A histidine on a strand of the Sphingomonas peptidase S24-like protein stood at the center of this binding site. The starting design, an 88-residue minibinder, reached it with both its first strand, which paired with the target's strand, and its helix, which lay alongside. All structures and changes in binding described here were computed, not measured.

Target sequence: MAEMLDLVPVASIDLAYGMGGTFADGHVSVEVMHFPRQWIEAMTRTPPAALTWARGRGNSMSPTIEDDDIVLIDRSDRSVKDQDAIWAFTIGDIAMMKRLRIRGETVTILSDNDRVPPDKAHPDEINVVGRVSHIIKRL

Starting binder, the first baseline: GRRRNLRRVKIKADVYVRINPDDPDLVDIDIPVTVTDEDAGETTEFTVPYTIVKPSNQLIQGVAFEAAFDALDILLEVRAAVERRRAQ

This is the structural model for those sequences.
Amino acid sequence: MAEMLDLVPVASIDLAYGMGGTFADGHVSVEVMHFPRQWIEAMTRTPPAALTWARGRGNSMSPTIEDDDIVLIDRSDRSVKDQDAIWAFTIGDIAMMKRLRIRGETVTILSDNDRVPPDKAHPDEINVVGRVSHIIKRL
Amino acid sequence: GRRRNLRRVKIKADVYVRINPDDPDLVDIDIPVTVTDEDAGETTEFTVPYTIVKPSNQLIQGVAFEAAFDALDILLEVRAAVERRRAQ
Repeated sequence: MAEMLDLVPVASIDLAYGMGGTFADGHVSVEVMHFPRQWIEAMTRTPPAALTWARGRGNSMSPTIEDDDIVLIDRSDRSVKDQDAIWAFTIGDIAMMKRLRIRGETVTILSDNDRVPPDKAHPDEINVVGRVSHIIKRL
Repeated sequence: GRRRNLRRVKIKADVYVRINPDDPDLVDIDIPVTVTDEDAGETTEFTVPYTIVKPSNQLIQGVAFEAAFDALDILLEVRAAVERRRAQ
């Protein structure tokens, strides 16, 4: 009975927005949401404190991540060892969710949408937030 | 009655960053935190300020995204503190 009310906090962040930002100023919003522990534990063994919900924006990862899809980011997994997994990361003033392939001093940024060509960056330009481990699709 | 199951406590933050007006190599970061107890109709606000050396490979909005992850840790600690107080 009490287990039905056992909620865990998981943070939510808007990685697609720089609301209110200017050249000299920047802004991001975050909030804490609560989920049944059993739901979180069924999806992942990662502790809730290391998880973050975010929303997909745009169509560059279509059909894998569509606009406004909800994703779960595992912040405990930041080492790009799985070369074709989807990673959440920042580069310059942009937050992205893309596949990363690292070879030496070159990171190839891969979009699942065939209309979006690959991009390249130096590893020093990229700050990995975590692995995108789950995608919640709206039907 | 209340199901004793939930306190409707909302916790959110905003992360504001700006180049320090006295030293352009520094970035000032303000994280206003809002805790709203919806059952009591009460709101508590406080700000966590700090300053860092501007990373040379980031623009100001990129600094804001990185600081947002510090804000996540702050919000989770606030949540834990609220829980500890209610458990006493």

## Trial 1: A64→E

Per the model, A64→E moved binding downward from the baseline. The helix alanine had rested against target G26 and the central histidine, H27, whereas the variant could not be placed reliably. A charged side chain was probably costly to bury there.

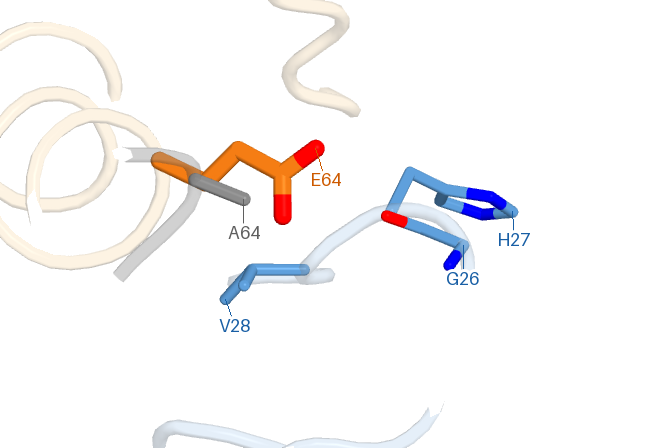
A64→E beside target G26, H27 and V28, with the old side chain gray, the new one orange and target residues blue. These views use one predicted model apiece and draw its polar contacts as dashes; the discussion ignores those that don't recur across predictions.

## Trial 2: Q58→Y and F65→P

With Q58→Y and F65→P, predicted association was disfavored relative to the baseline. Loop residue Q58 had only grazed the target, but F65 had nestled among target L15, Y17, V28, T90 and A95. No dependable complex emerged. Proline removed the aromatic ring and may have distorted the helix, although neither substitution was tested alone.

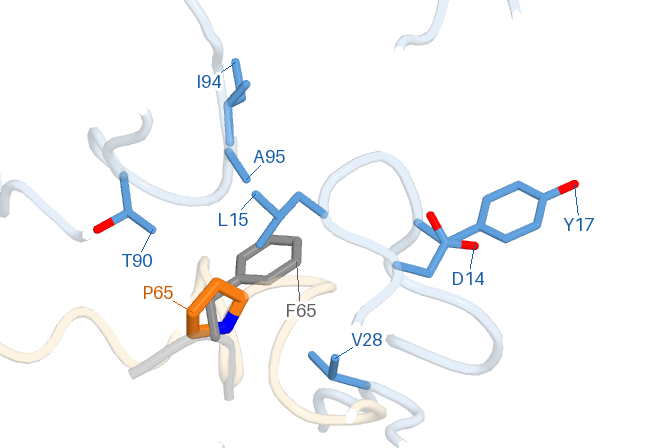
F65→P, laid onto the earlier design's pose, among target L15, Y17, V28, T90 and A95.

## Trial 3: V17→A and L72→A

The mutant with V17→A and L72→A looked like an improvement in the prediction and became the baseline. A17 kept the backbone hydrogen bond to target G26 but lost valine's packing, while A72 largely withdrew from target A11, V30 and R75. Binder D73 gained a salt bridge to that arginine and binder F69 reached target T52, though contacts with target A24 disappeared. Smaller side chains may have let the helix settle differently.

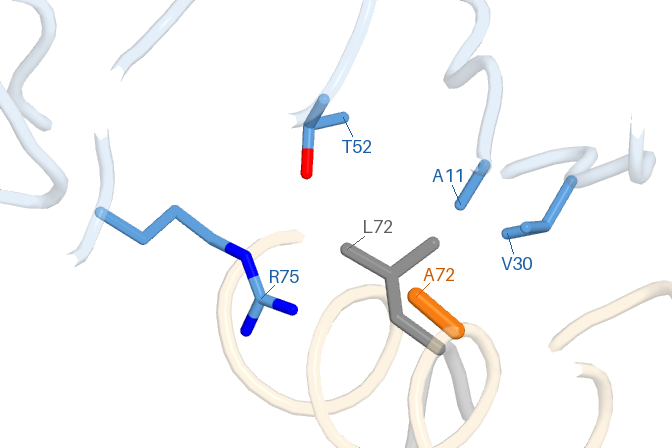
L72→A near target A11, V30, T52 and R75.

## Trial 4: N5→H and E66→Q

Modelled binding moved neither up nor down after N5→H and E66→Q, so the baseline stayed. Loop position 5 made no lasting contact in either form. In the helix, Q66 exchanged packing against target N127 for hydrogen bonds to its backbone and to target T90, apparently an even trade.

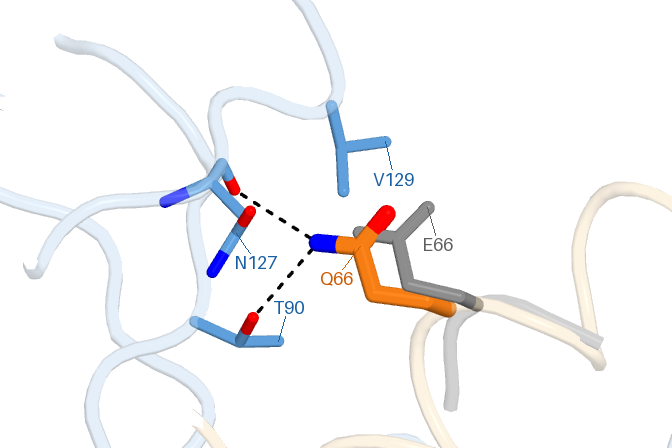
E66→Q beside target T90, N127 and V129.

## Trial 5: R79→D

For the binder carrying R79→D, computed association was strongly favored over the baseline, and the substitution was kept. Like arginine, aspartate at this late helix position touched target P9 and hydrogen-bonded to target H34. Binder R7 now also bonded to that histidine, and binder V15 packed against target V28. Reversing the charge plausibly made the neighborhood more hospitable to the positive R7.

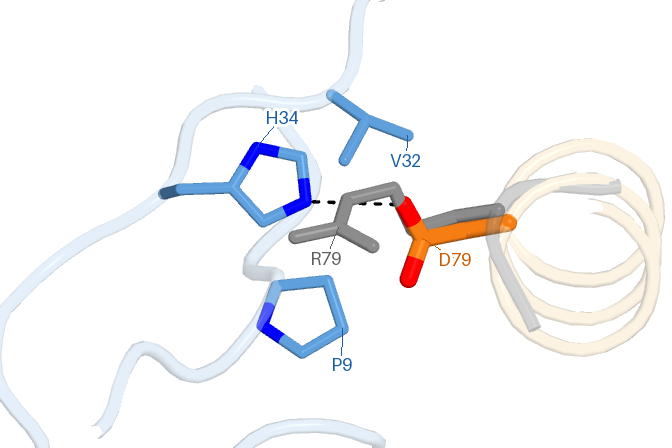
R79→D beside target P9, V32 and H34.

## Trial 6: R18→K and E66→N

The mutant with R18→K and E66→N looked like a wash in the model and was set aside. On the binder's strand, K18 still touched target D25 but lost the salt bridge. N66 preserved the hydrogen bond that glutamate made to target T90 in this baseline.

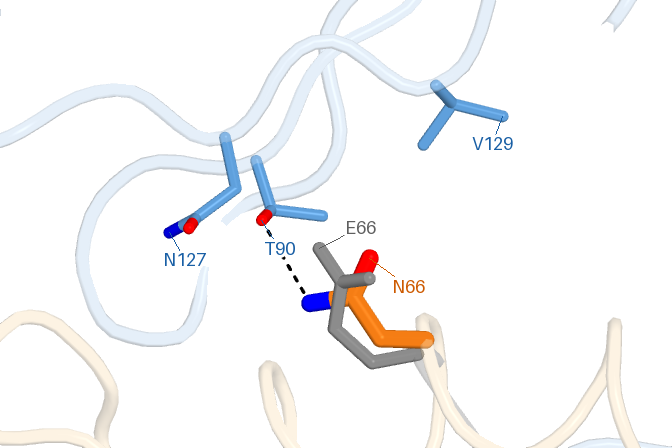
E66→N near target T90, N127 and V129.

## Trial 7: D14→S and L59→M

Predicted binding fell below the baseline after D14→S and L59→M. Strand residue D14 had hydrogen-bonded to target H27 and S29, which the shorter serine scarcely reached. Loop residue M59 kept contact with target D93 and added G92. The lost hydrogen bonds seemed the likelier cause, but the pairing left this open.

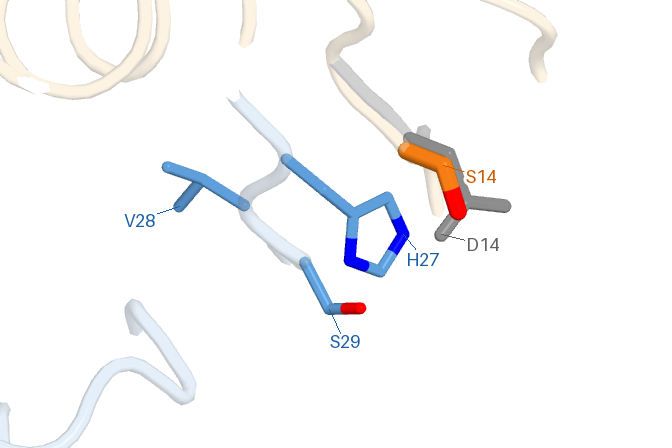
D14→S opposite target H27, V28 and S29.

## Trial 8: R4→W and L75→Y

With R4→W and L75→Y, modelled association was strongly disfavored relative to the baseline. W4, in a loop, merely brushed target L5. Helix residue L75 had covered target V30, E31 and V32; tyrosine lost V30, and binder I11 lost its backbone hydrogen bond to target V32. The larger ring may have pried the paired strands apart.

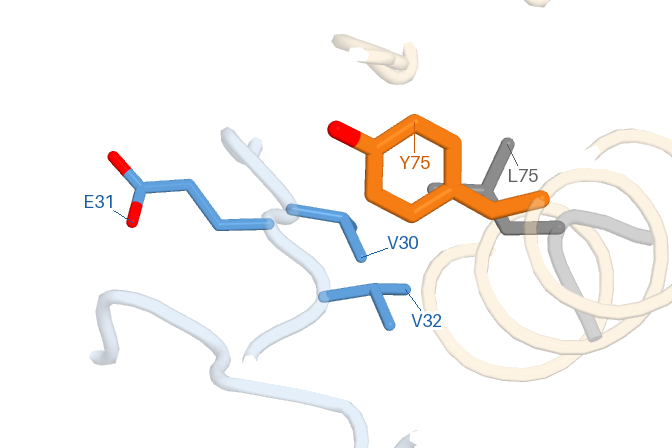
L75→Y beside target V30, E31 and V32.

## Trial 9: E66→N

Alone, E66→N looked no better or worse than the baseline in the prediction and was not kept. Asparagine again bonded to target T90, suggesting that this contact did not require a negative charge.

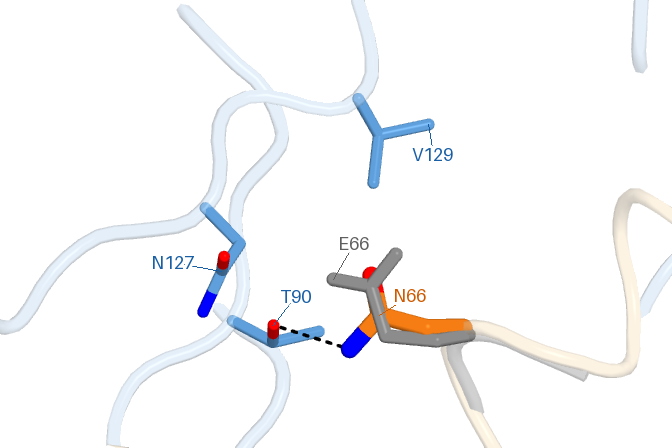
E66→N with target T90, N127 and V129.

## Trial 10: R2→K

Per the model, R2→K left binding level, and the baseline stood. Neither side chain made steady contact with the target from the binder's N-terminal loop, and the positive charge was conserved.

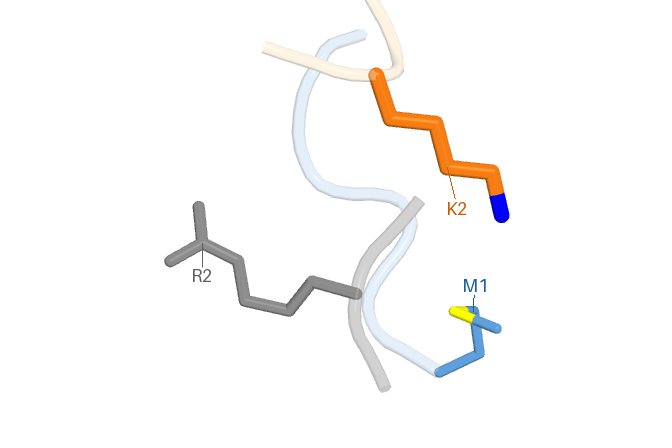
R2→K and target M1, with the old binder laid onto the new pose.

## Trial 11: R18→K

For the binder carrying only R18→K, predicted association was on par with the baseline, which was retained. Lysine again lay against target D25 without arginine's salt bridge, so that bridge appeared to contribute little.

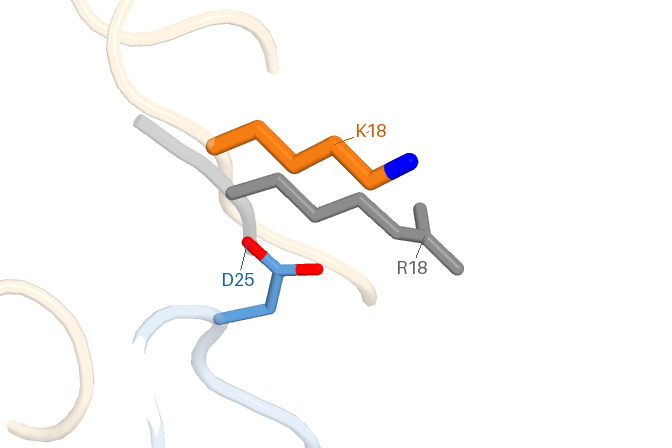
R18→K beside target D25.

## Trial 12: R8→P and L59→G

The mutant with R8→P and L59→G looked like a step forward in the model and became the baseline. Where R8 had made no stable contact, proline packed against target L7 and H34, while binder R7 let go of that histidine. G59 gave up most of leucine's contact with target D93. Proline's packing and rigidity or glycine's flexibility could have helped; the two loop substitutions were not separated.

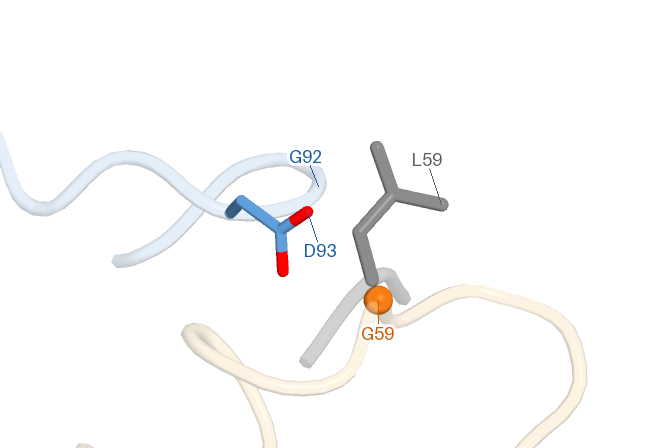
L59→G near target G92 and D93.

## Trial 13: K12→N

Computed binding held steady after K12→N, leaving the baseline in place. The strand lysine had leaned on target E31, which asparagine only skimmed. That side-chain contact therefore seemed dispensable.

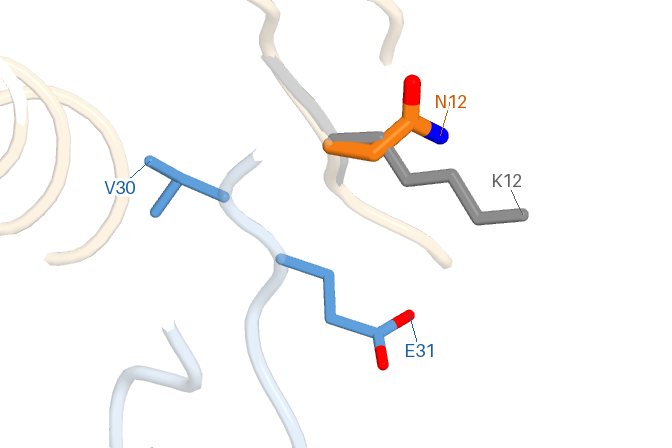
K12→N opposite target V30 and E31.

## Trial 14: D14→E and Y16→R

With D14→E and Y16→R, expected association matched the baseline, and neither was adopted. E14 retained the hydrogen bonds to target H27 and S29, and R16 lay against that histidine as tyrosine had. Unlike serine, glutamate still offered a carboxylate, which probably preserved these bonds.

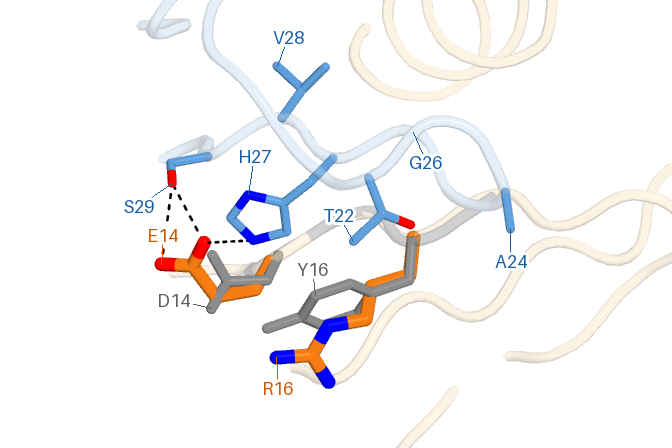
D14→E and Y16→R near target G26, H27, V28 and S29.

## Trial 15: I11→V and G62→A

The mutant with I11→V and G62→A was a predicted draw, so the baseline remained. V11 kept both the packing and the backbone hydrogen bond with target V32. Early in the helix, A62 retained its backbone bond to target D93 and added packing there and on target T90, without evident benefit.

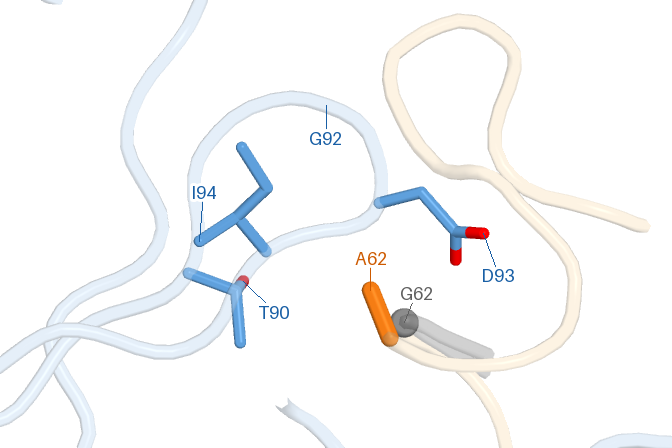
G62→A beside target T90, G92, D93 and I94.

## Trial 16: L76→I

In the model, L76→I moved binding neither way and was not carried forward. The helix leucine had touched target P9, V10, V32 and A49. Isoleucine held only P9 and V10, which apparently sufficed for an equally hydrophobic side chain.

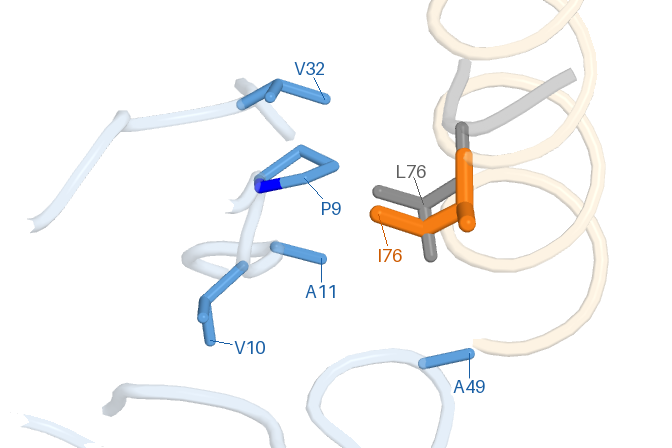
L76→I among target P9, V10, V32 and A49.

## Trial 17: R18→K

For R18→K on the current baseline, predicted association was again unchanged, and arginine stayed. By now it only grazed target A24 and D25, so lysine, itself just brushing D25, had little to disturb.

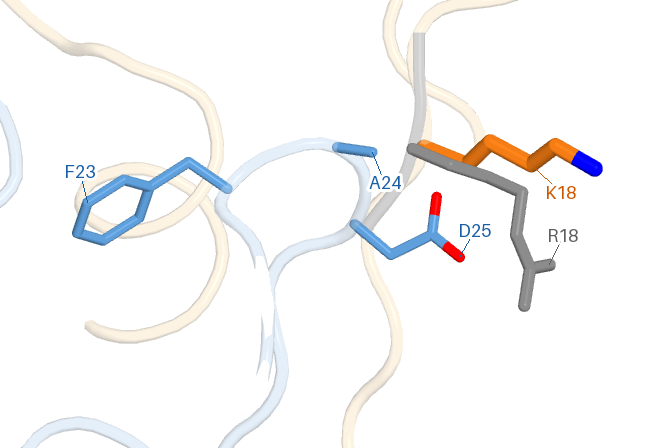
R18→K near target F23, A24 and D25.

## Trial 18: Y16→R and L75→V

The mutant with Y16→R and L75→V looked like a large step backward from the baseline in the prediction. R16 hardly reached target H27, and V75 kept target V32 but lost V30 and E31. Binder D14 also lost its hydrogen bond to target H27. Because Y16→R had been tolerated alongside D14→E, the shortened side chain at position 75 was the likelier cause.

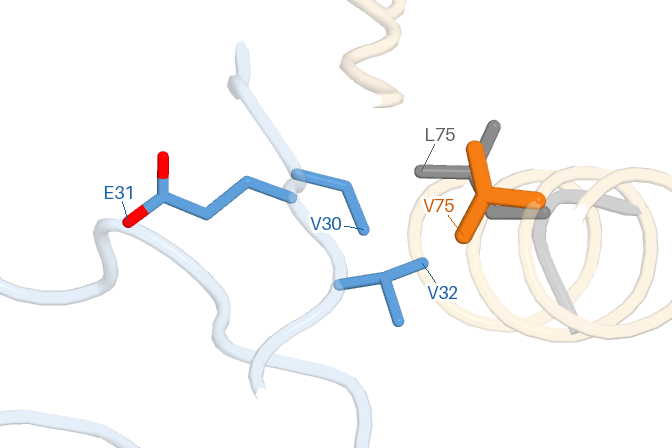
L75→V beside target V30, E31 and V32.

## Trial 19: V9→I and A64→L

Modelled binding stayed level after V9→I and A64→L, and the baseline was kept. Loop position 9 lost a marginal contact with target H34. L64 added target V28 to its packing on G26 and H27, but binder A17 and Q61 lost hydrogen bonds to the target backbone. These changes may have cancelled, suggesting that glutamate's earlier penalty came more from charge than size.

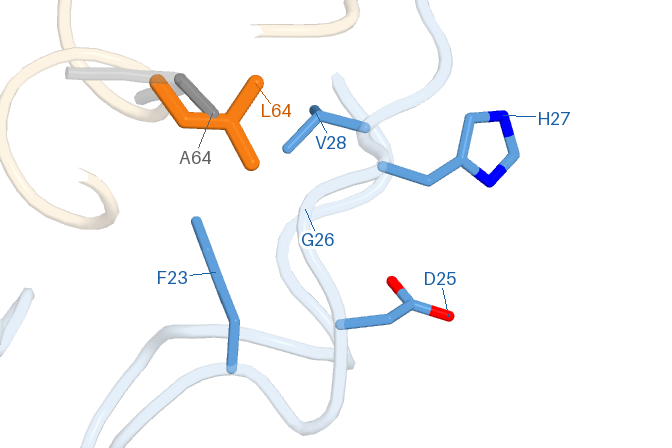
A64→L beside target G26, H27 and V28.

## The resulting design

The best design came from trial 12. It carried R8→P, V17→A, L59→G, L72→A and R79→D, and its predicted binding was far better than the starting binder's.

Final sequence: GRRRNLRPVKIKADVYARINPDDPDLVDIDIPVTVTDEDAGETTEFTVPYTIVKPSNQGIQGVAFEAAFDAADILLEVDAAVERRRAQ

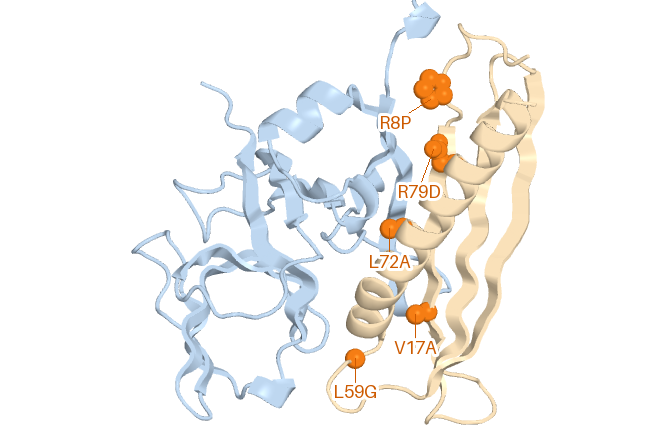
The final complex, with the target pale blue, the binder pale orange and side chains that differ from the start as orange spheres.

The predictions favored a binder strand whose backbone at positions 11, 13, 15 and 17 paired with target V32, V30, V28 and G26, with a carboxylate at 14 for target H27 and S29. On the helix, they favored aromatic F65 and F69 against largely nonpolar surface, leucine at 75 across target V30 to V32, and leucine or isoleucine at 76. Polar contacts flanked this core: the helix's opening backbone met target D93, a polar residue at 66 met target T90, and D73 met target R75. Aspartate at 79, beside target H34, gave the clearest single gain. Alanines at 17 and 72, and proline at 8 with glycine at 59, were supported only as pairs.

The predictions argued against glutamate at binder position 64 and arginine at 79. Less certainly, since each came with a second substitution, they disfavored proline at 65, serine at 14, and either a bulky ring or a short branched side chain at 75.